The target is a STAS domain-containing protein from Candidatus Liptonbacteria, possibly represented here by a single domain.

Target sequence: MEQTTTSELVIQKDEIDGVEVFSAFGDLIISTAKGLLGKAEESILEEKSKIVFNLTLIDFMDKFGIGIVVKTCQEIKKENGKFAIILNPVLSELFKKCRLDDYVKIFVCGEGDDLAEKEKEAVNWVRS

Starting nanobody (VHH), numbered sequentially along its chain: QVQLVETGGGLVQAGGSLRLSCVASGGLSGLEIVGWFRQAPGKERDFVAGITIGDGRTYYQDSVKGRFTISRDNAKNTVYLQMNSLKPEDTAVYYCKAQLYWSESSYRAEYVWGRGTLVTVSS

All structures and binding changes described here are computational predictions rather than experimental observations.

The first step, W102M+R108F in the binder's CDR3, is predicted to weaken binding greatly, and the starting design is kept. In that design Trp102 lies against target residues Ile58, Asp59, Asn88, Val90 and Leu91, while Arg108 rests on the target's Phe60. The variant cannot be placed reliably, so its contacts are unknown. Losing the broad indole surface is a plausible cause, but the two changes cannot be separated.

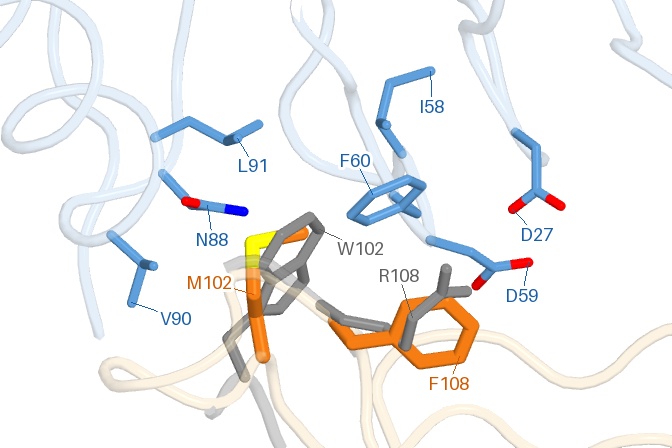
W102M+R108F near target Asp59, Phe60, Val90 and Leu91, with old side chains in gray, new ones in orange and target residues in blue. Each close-up shows one of several predicted models, with close polar atoms joined by dashes; a bond that most other predictions lack is treated as absent in the text.

With I33F+Y111V, the nanobody is expected to be a stronger binder, and this becomes the best design so far. In CDR1, Phe33 meets the target's Phe25 and Leu57, as isoleucine did. In CDR3, Val111 takes over the tyrosine's contact with target Asp59. An aromatic ring may cover the hydrophobic patch more fully, or valine may fit more easily beside the aspartate, but the unchanged partners do not reveal which matters.

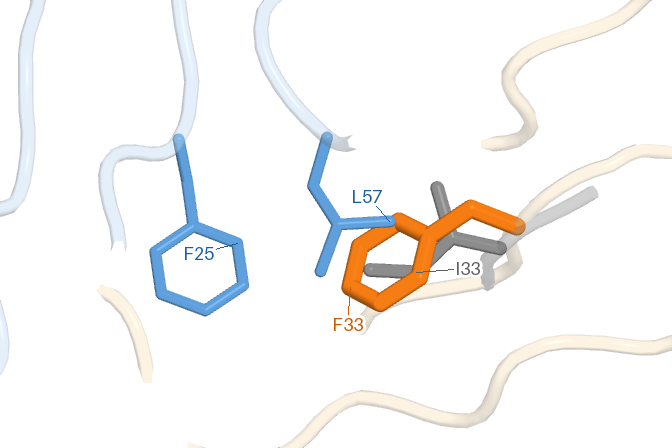
I33F beside target Phe25 and Leu57.

R57V+A109S ranks worse and is discarded. Arg57, in CDR2, forms a salt bridge with the target's Glu119, whereas valine only grazes target Ala116. In CDR3, Ser109 preserves alanine's packing and its main-chain hydrogen bond to the main chain of target Asp59. The lost charge pair is the more visible explanation, although the serine may also contribute.

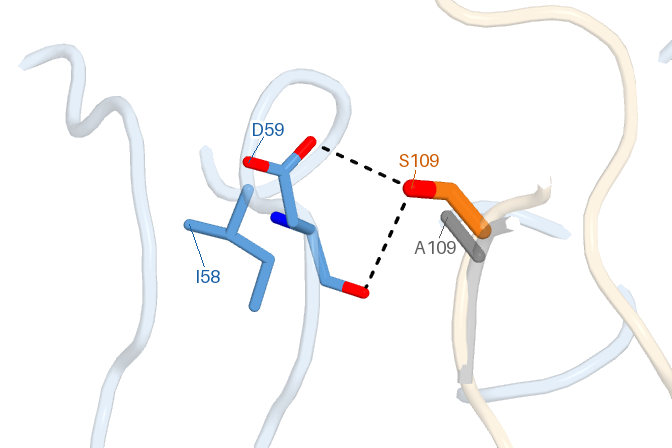
A109S beside target Ile58 and Asp59.

The next step, Q99M+R108W in CDR3, is predicted to destabilize the complex severely and is not retained. The binder's Gln99 hydrogen-bonds to target Asp59 and the backbone of Ile58. Methionine gives up these bonds and leans on target Leu57 instead. Trp108 still meets the target's Phe60, and binder Trp102 picks up a hydrogen bond to the Ile58 backbone. Nonpolar contact seems a poor substitute for the glutamine's amide, though the bulk at 108 could share the blame.

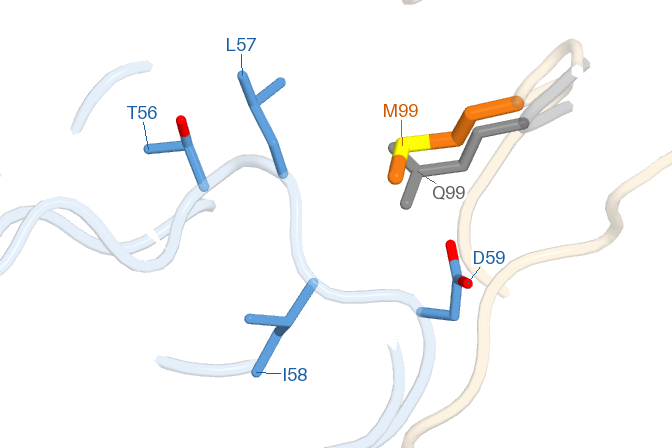
Q99M near target Leu57, Ile58 and Asp59.

G30S, in CDR1, is predicted to be neutral, so glycine stays. Neither residue makes a lasting contact with the target, which suggests that the added hydroxyl has little to gain or disturb.

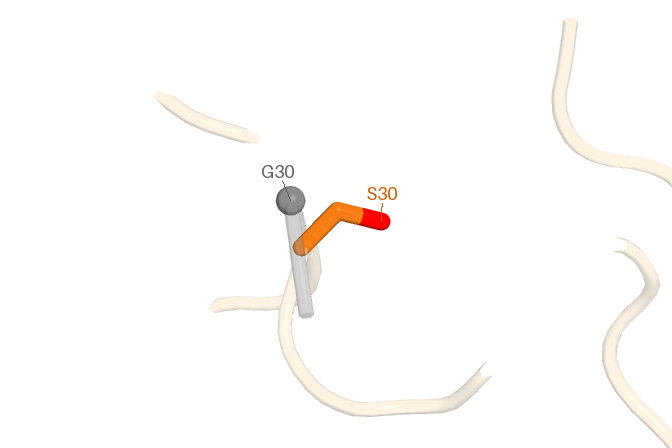
G30S, with no target residue close enough to be drawn.

Combining K97H+W102N in CDR3 gives what is expected to be a far weaker binder, and the pair is dropped. Binder Lys97 forms a salt bridge with target Asp59, and Trp102 spans the target surface from Ile58 and Phe60 to Val90 and Leu91. No dependable binding geometry emerges for the variant. Histidine is mostly uncharged at neutral pH and asparagine is small and polar, so the pair probably sacrifices both charge attraction and hydrophobic cover.

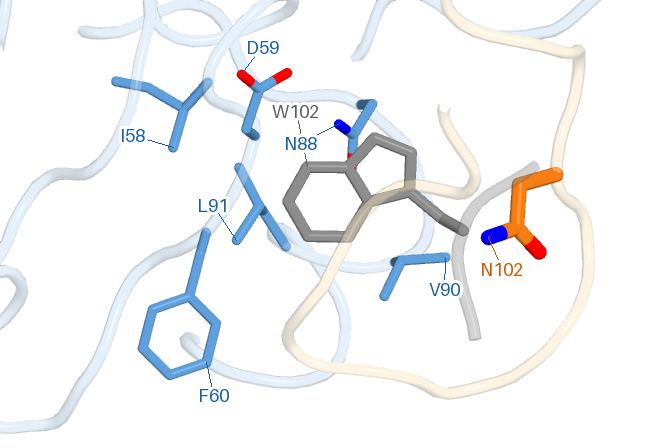
W102N near target Ile58, Phe60, Val90 and Leu91.

T52S+K97Y ranks far worse, leaving the best design so far unchanged. In CDR2, Thr52 only brushes the target's Leu57 and Leu115, and serine keeps just the light touch on Leu115. Binder Tyr97 still reaches target Asp59, but through a hydrogen bond instead of a salt bridge. Because the contacts at 52 are so marginal, replacing the positive charge with a bulky neutral ring is the likelier cause.

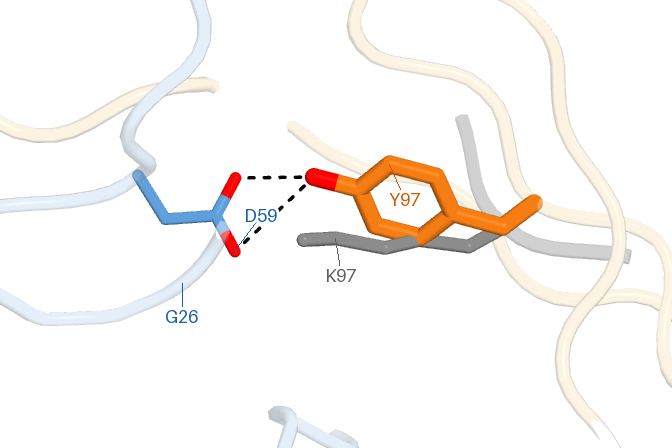
K97Y near target Gly26 and Asp59.

In CDR3, Q99A+L100D is predicted to be deleterious and is set aside. Alanine cannot make the glutamine's hydrogen bonds and scarcely reaches target Asp59, while position 100 has no stable contact as leucine or aspartate. The binder also shifts: its Tyr101 now engages target Leu57 and Asp59, but its Trp102 leaves Ile58, Asp59 and Asn88. This is consistent with Gln99 holding the loop in place, although the new charge at 100 could also move it.

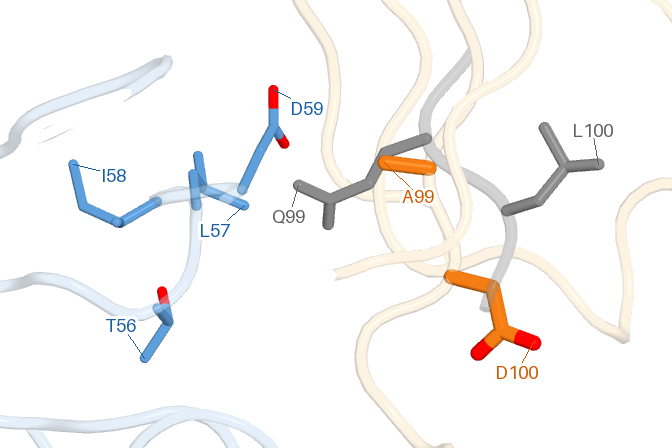
Q99A+L100D near target Leu57, Ile58 and Asp59.

R57P+Y59K, in CDR2, ranks about the same as the best design so far and is not adopted. Proline trades the arginine's salt bridge to target Glu119 for packing against Leu115 and Ala116. Lys59 abandons the tyrosine's contacts with target Phe25, Leu57 and Leu115, but pairs with Asp14 and Glu119, in effect inheriting the arginine's role.

Elsewhere, binder framework residues Phe37 and Phe47 gain contacts with target Phe25 and Gln12, respectively, and binder Asp62 comes unfavorably close to target Asp14. Binder Asp55 moves away from the like charge of target Asp114 but loses its hydrogen bond to the Leu115 backbone. The gains and losses appear to cancel.

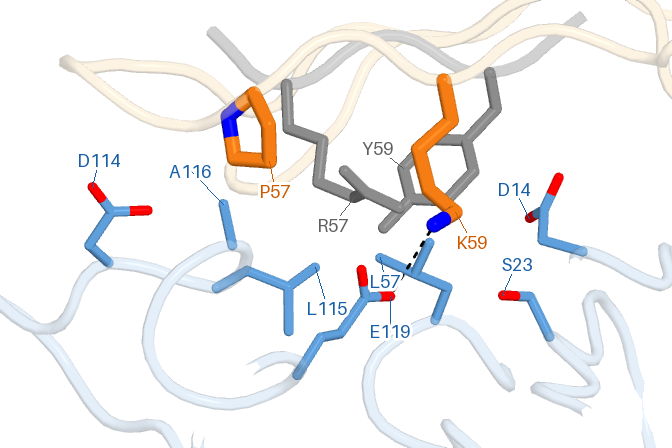
R57P+Y59K near target Asp14, Leu115, Ala116 and Glu119.

On its own, W102L is predicted to weaken binding, so the tryptophan remains. Leucine still packs against the target's Val90 and Leu91 but no longer reaches Ile58, Asp59, Phe60 or Asn88. This isolated change suggests that hydrophobicity alone is insufficient, and that the side chain must be broad enough to bridge both stretches of the target.

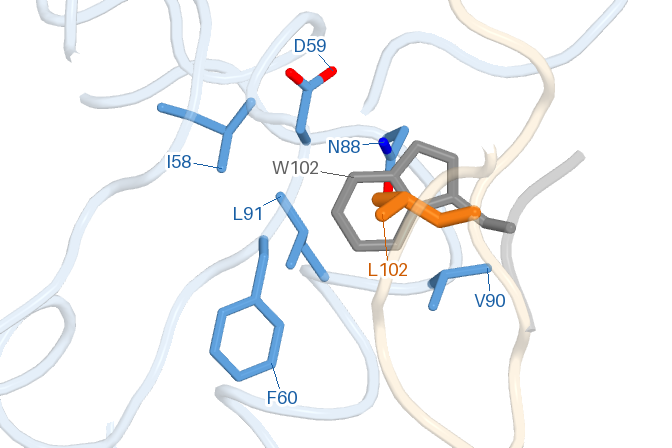
W102L near target Ile58, Phe60, Val90 and Leu91.

E104S+Y107L, in CDR3, is predicted to stabilize the complex and is carried forward. Position 104 only grazes target Val90 before and after. Tyr107 packs against the target's Val90 and Leu94 and hydrogen-bonds to the target's own Lys97, whereas leucine merely skims Phe60 and Val90. New contacts appear elsewhere, with binder Glu32 and Gln99 on target Leu57 and binder Tyr101 on target Glu111. The edited positions gain little themselves, so the benefit may come from the loops settling differently, or from removing a negative charge near an acidic target.

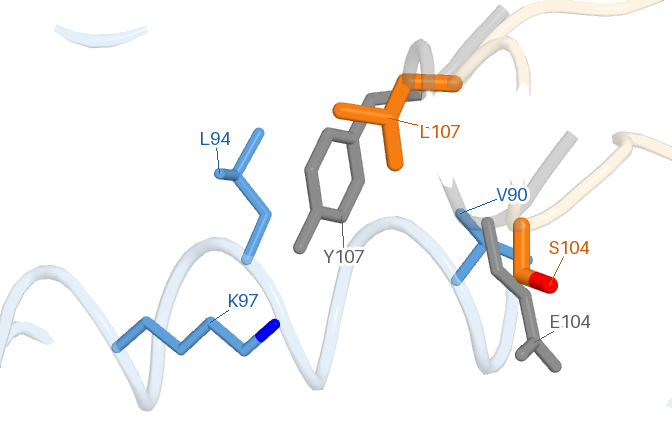
E104S+Y107L near target Val90, Leu94 and Lys97.

R108H+V111Y, which restores the original tyrosine at 111, ranks worse and is not kept. His108 still lies on target Phe60 and Tyr111 on target Asp59, but binder Gln99 loses its packing against target Leu57. The result agrees with a preference for valine at 111, though the histidine prevents a clean comparison.

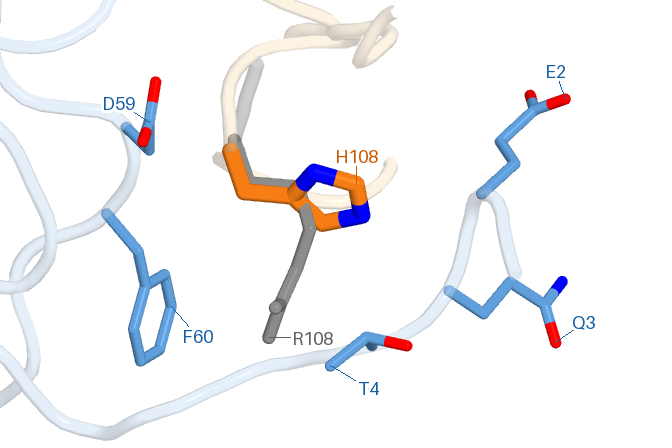
R108H near target Asp59 and Phe60.

The single CDR1 change E32N is predicted to be beneficial and joins the best design so far. Glutamate rests against the target's nonpolar Leu57, while the shorter, neutral asparagine hydrogen-bonds to the backbone of target Thr56. Binder Arg108 also gains a salt bridge with target Asp27. Exchanging an unpaired charge for an amide with a backbone partner is a reasonable explanation for the gain.

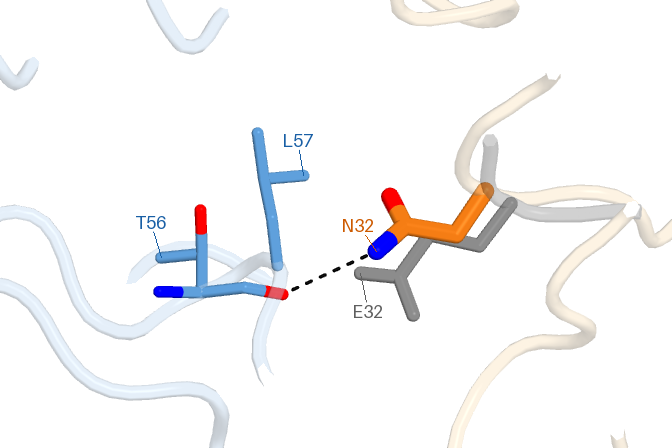
E32N beside target Thr56 and Leu57.

With Y101M+V111P in CDR3, the design is expected to be a weaker binder, and both changes are discarded. Met101 maintains the tyrosine's contact with target Glu111, but the binder's Pro111 hardly reaches target Asp59. Proline also restricts the backbone and removes an amide hydrogen, which may distort the base of the loop. A cost from losing the ring at 101 cannot be excluded.

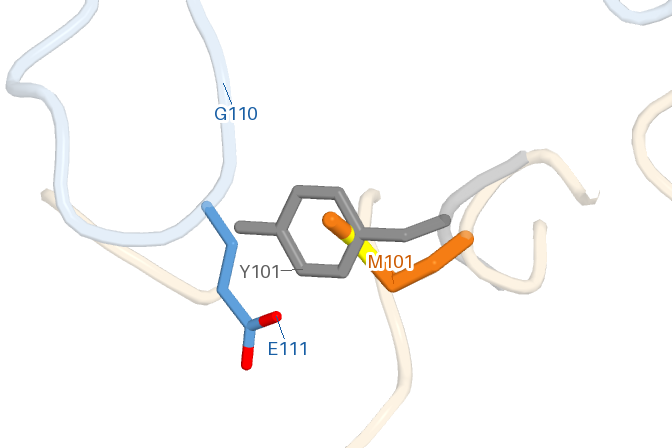
Y101M beside target Gly110 and Glu111.

Y59K, now made alone, is predicted to weaken binding sharply and is rejected. Binder Tyr59 lies across the target's Gln12, Ser23, Phe25 and Leu57 and hydrogen-bonds to Asn54. Lysine keeps contact with Phe25, hydrogen-bonds to Ser23 and forms salt bridges with Asp14 and Glu119, while binder Arg57 loses its own bridge to Asp14. The same lysine was tolerated alongside Pro57, so here it may be competing with the arginine for acidic partners while giving up the ring's packing. Other positions have also changed since that step, making this comparison tentative.

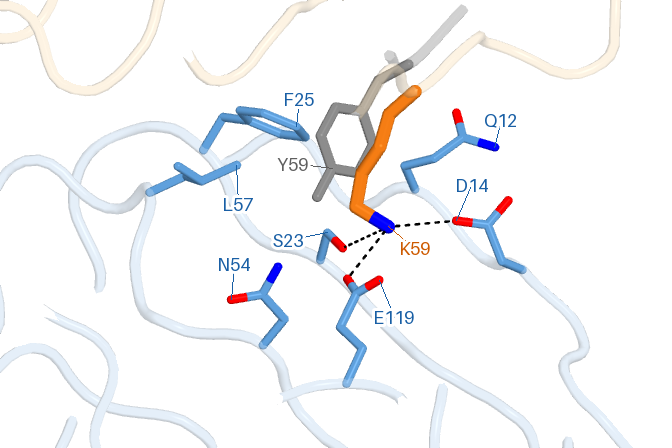
Y59K near target Asp14, Ser23, Phe25 and Glu119.

In CDR2, D55G+R57F is predicted to destabilize the complex and is not taken up. Despite its like-charged neighbor, target Asp114, binder Asp55 packs against that residue and Leu115 and hydrogen-bonds to the backbone of Leu115 and Ala116. Glycine makes no lasting contact. Phe57 lies on target Leu115, Ala116 and Glu119 but forfeits the arginine's salt bridges to Asp14 and Glu119. Relief from repulsion and added packing apparently do not repay the lost polar interactions.

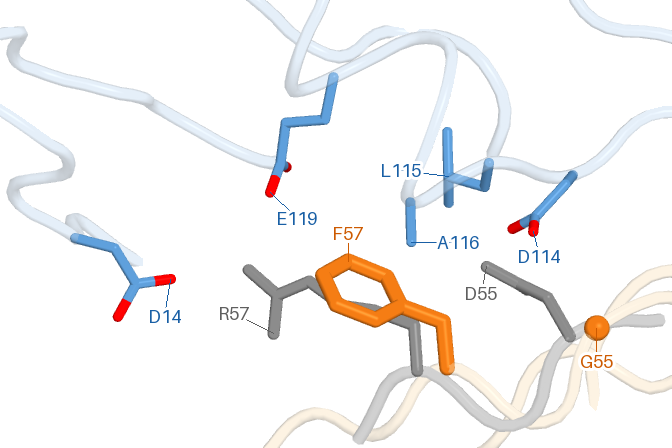
D55G+R57F near target Asp14, Asp114, Leu115, Ala116 and Glu119.

K97R+R108S is predicted to leave binding essentially unchanged, and the best design so far stands. Binder Arg97 preserves the salt bridge with target Asp59. Ser108 still touches target Phe60 but loses the bridge to Asp27, while binder Arg57 gains contact with target Leu115. Unless opposing effects cancel, either positive residue serves at 97 and the Asp27 bridge is dispensable.

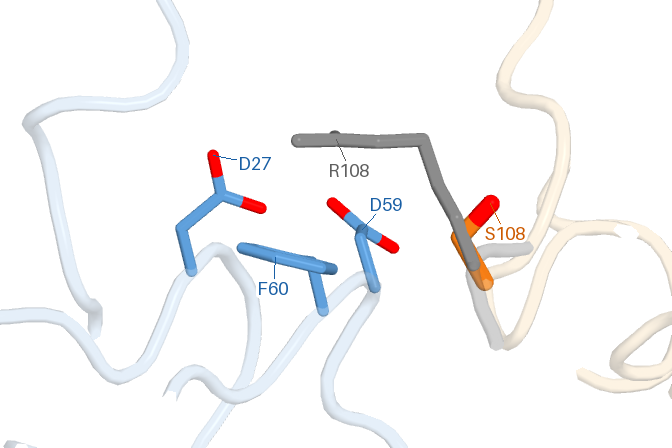
R108S near target Asp27, Asp59 and Phe60.

N32I+V111F ranks far worse and is discarded. Isoleucine loses the asparagine's hydrogen bond to the target's Thr56 backbone and only brushes Leu57. Binder Phe111 still meets target Asp59, but binder Tyr101 leaves target Glu111 and binder Arg108 loses its bridge to target Asp27. Undoing the polar contact at 32 probably contributes, and the larger ring may also displace CDR3.

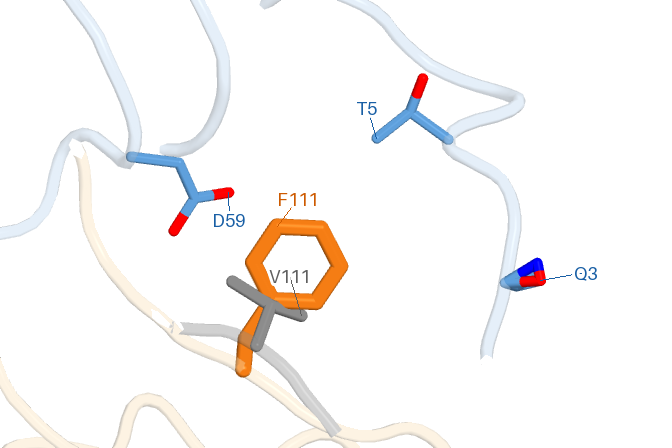
V111F near target Gln3, Thr5 and Asp59.

The best design overall carries E32N+I33F+E104S+Y107L+Y111V. It is expected to be a much stronger binder than the starting nanobody, and its interface is modelled with confidence.

Final sequence: QVQLVETGGGLVQAGGSLRLSCVASGGLSGLNFVGWFRQAPGKERDFVAGITIGDGRTYYQDSVKGRFTISRDNAKNTVYLQMNSLKPEDTAVYYCKAQLYWSSSSLRAEVVWGRGTLVTVSS

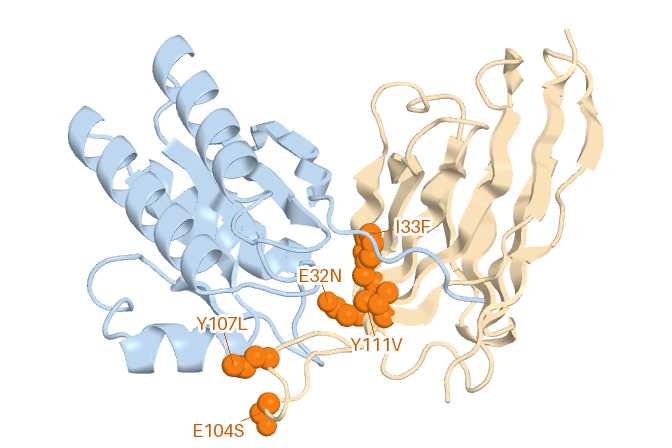
The final complex, with the target in pale blue, the binder in pale orange and side chains that differ from the start as orange spheres.

The predictions favor a binder that surrounds the target's loop from Thr56 to Phe60, particularly Asp59. On the binder, this means a positive residue at 97, a hydrogen-bonding glutamine at 99, a main-chain bond from 109 and a neutral amide at 32 to meet the Thr56 backbone. Aromatic residues supply the broad contacts: Trp102 bridges that loop and the target's Val90 and Leu91, while Phe33 and Tyr59 cover the target's Phe25 and Leu57. In CDR2, Asp55 grips the target backbone at Leu115 and Ala116, and one positive side chain, here Arg57, appears sufficient for target Asp14 and Glu119. Compact Val111, Ser104 and Leu107 belong to favored combinations, though none was tested alone.

The predictions argue against shrinking Trp102, or replacing Tyr59 with lysine while Arg57 is present. From paired changes, and so less firmly, they also disfavor removing the charge at 97, nonpolar residues at 32 or 99, and an aromatic residue or proline at 111.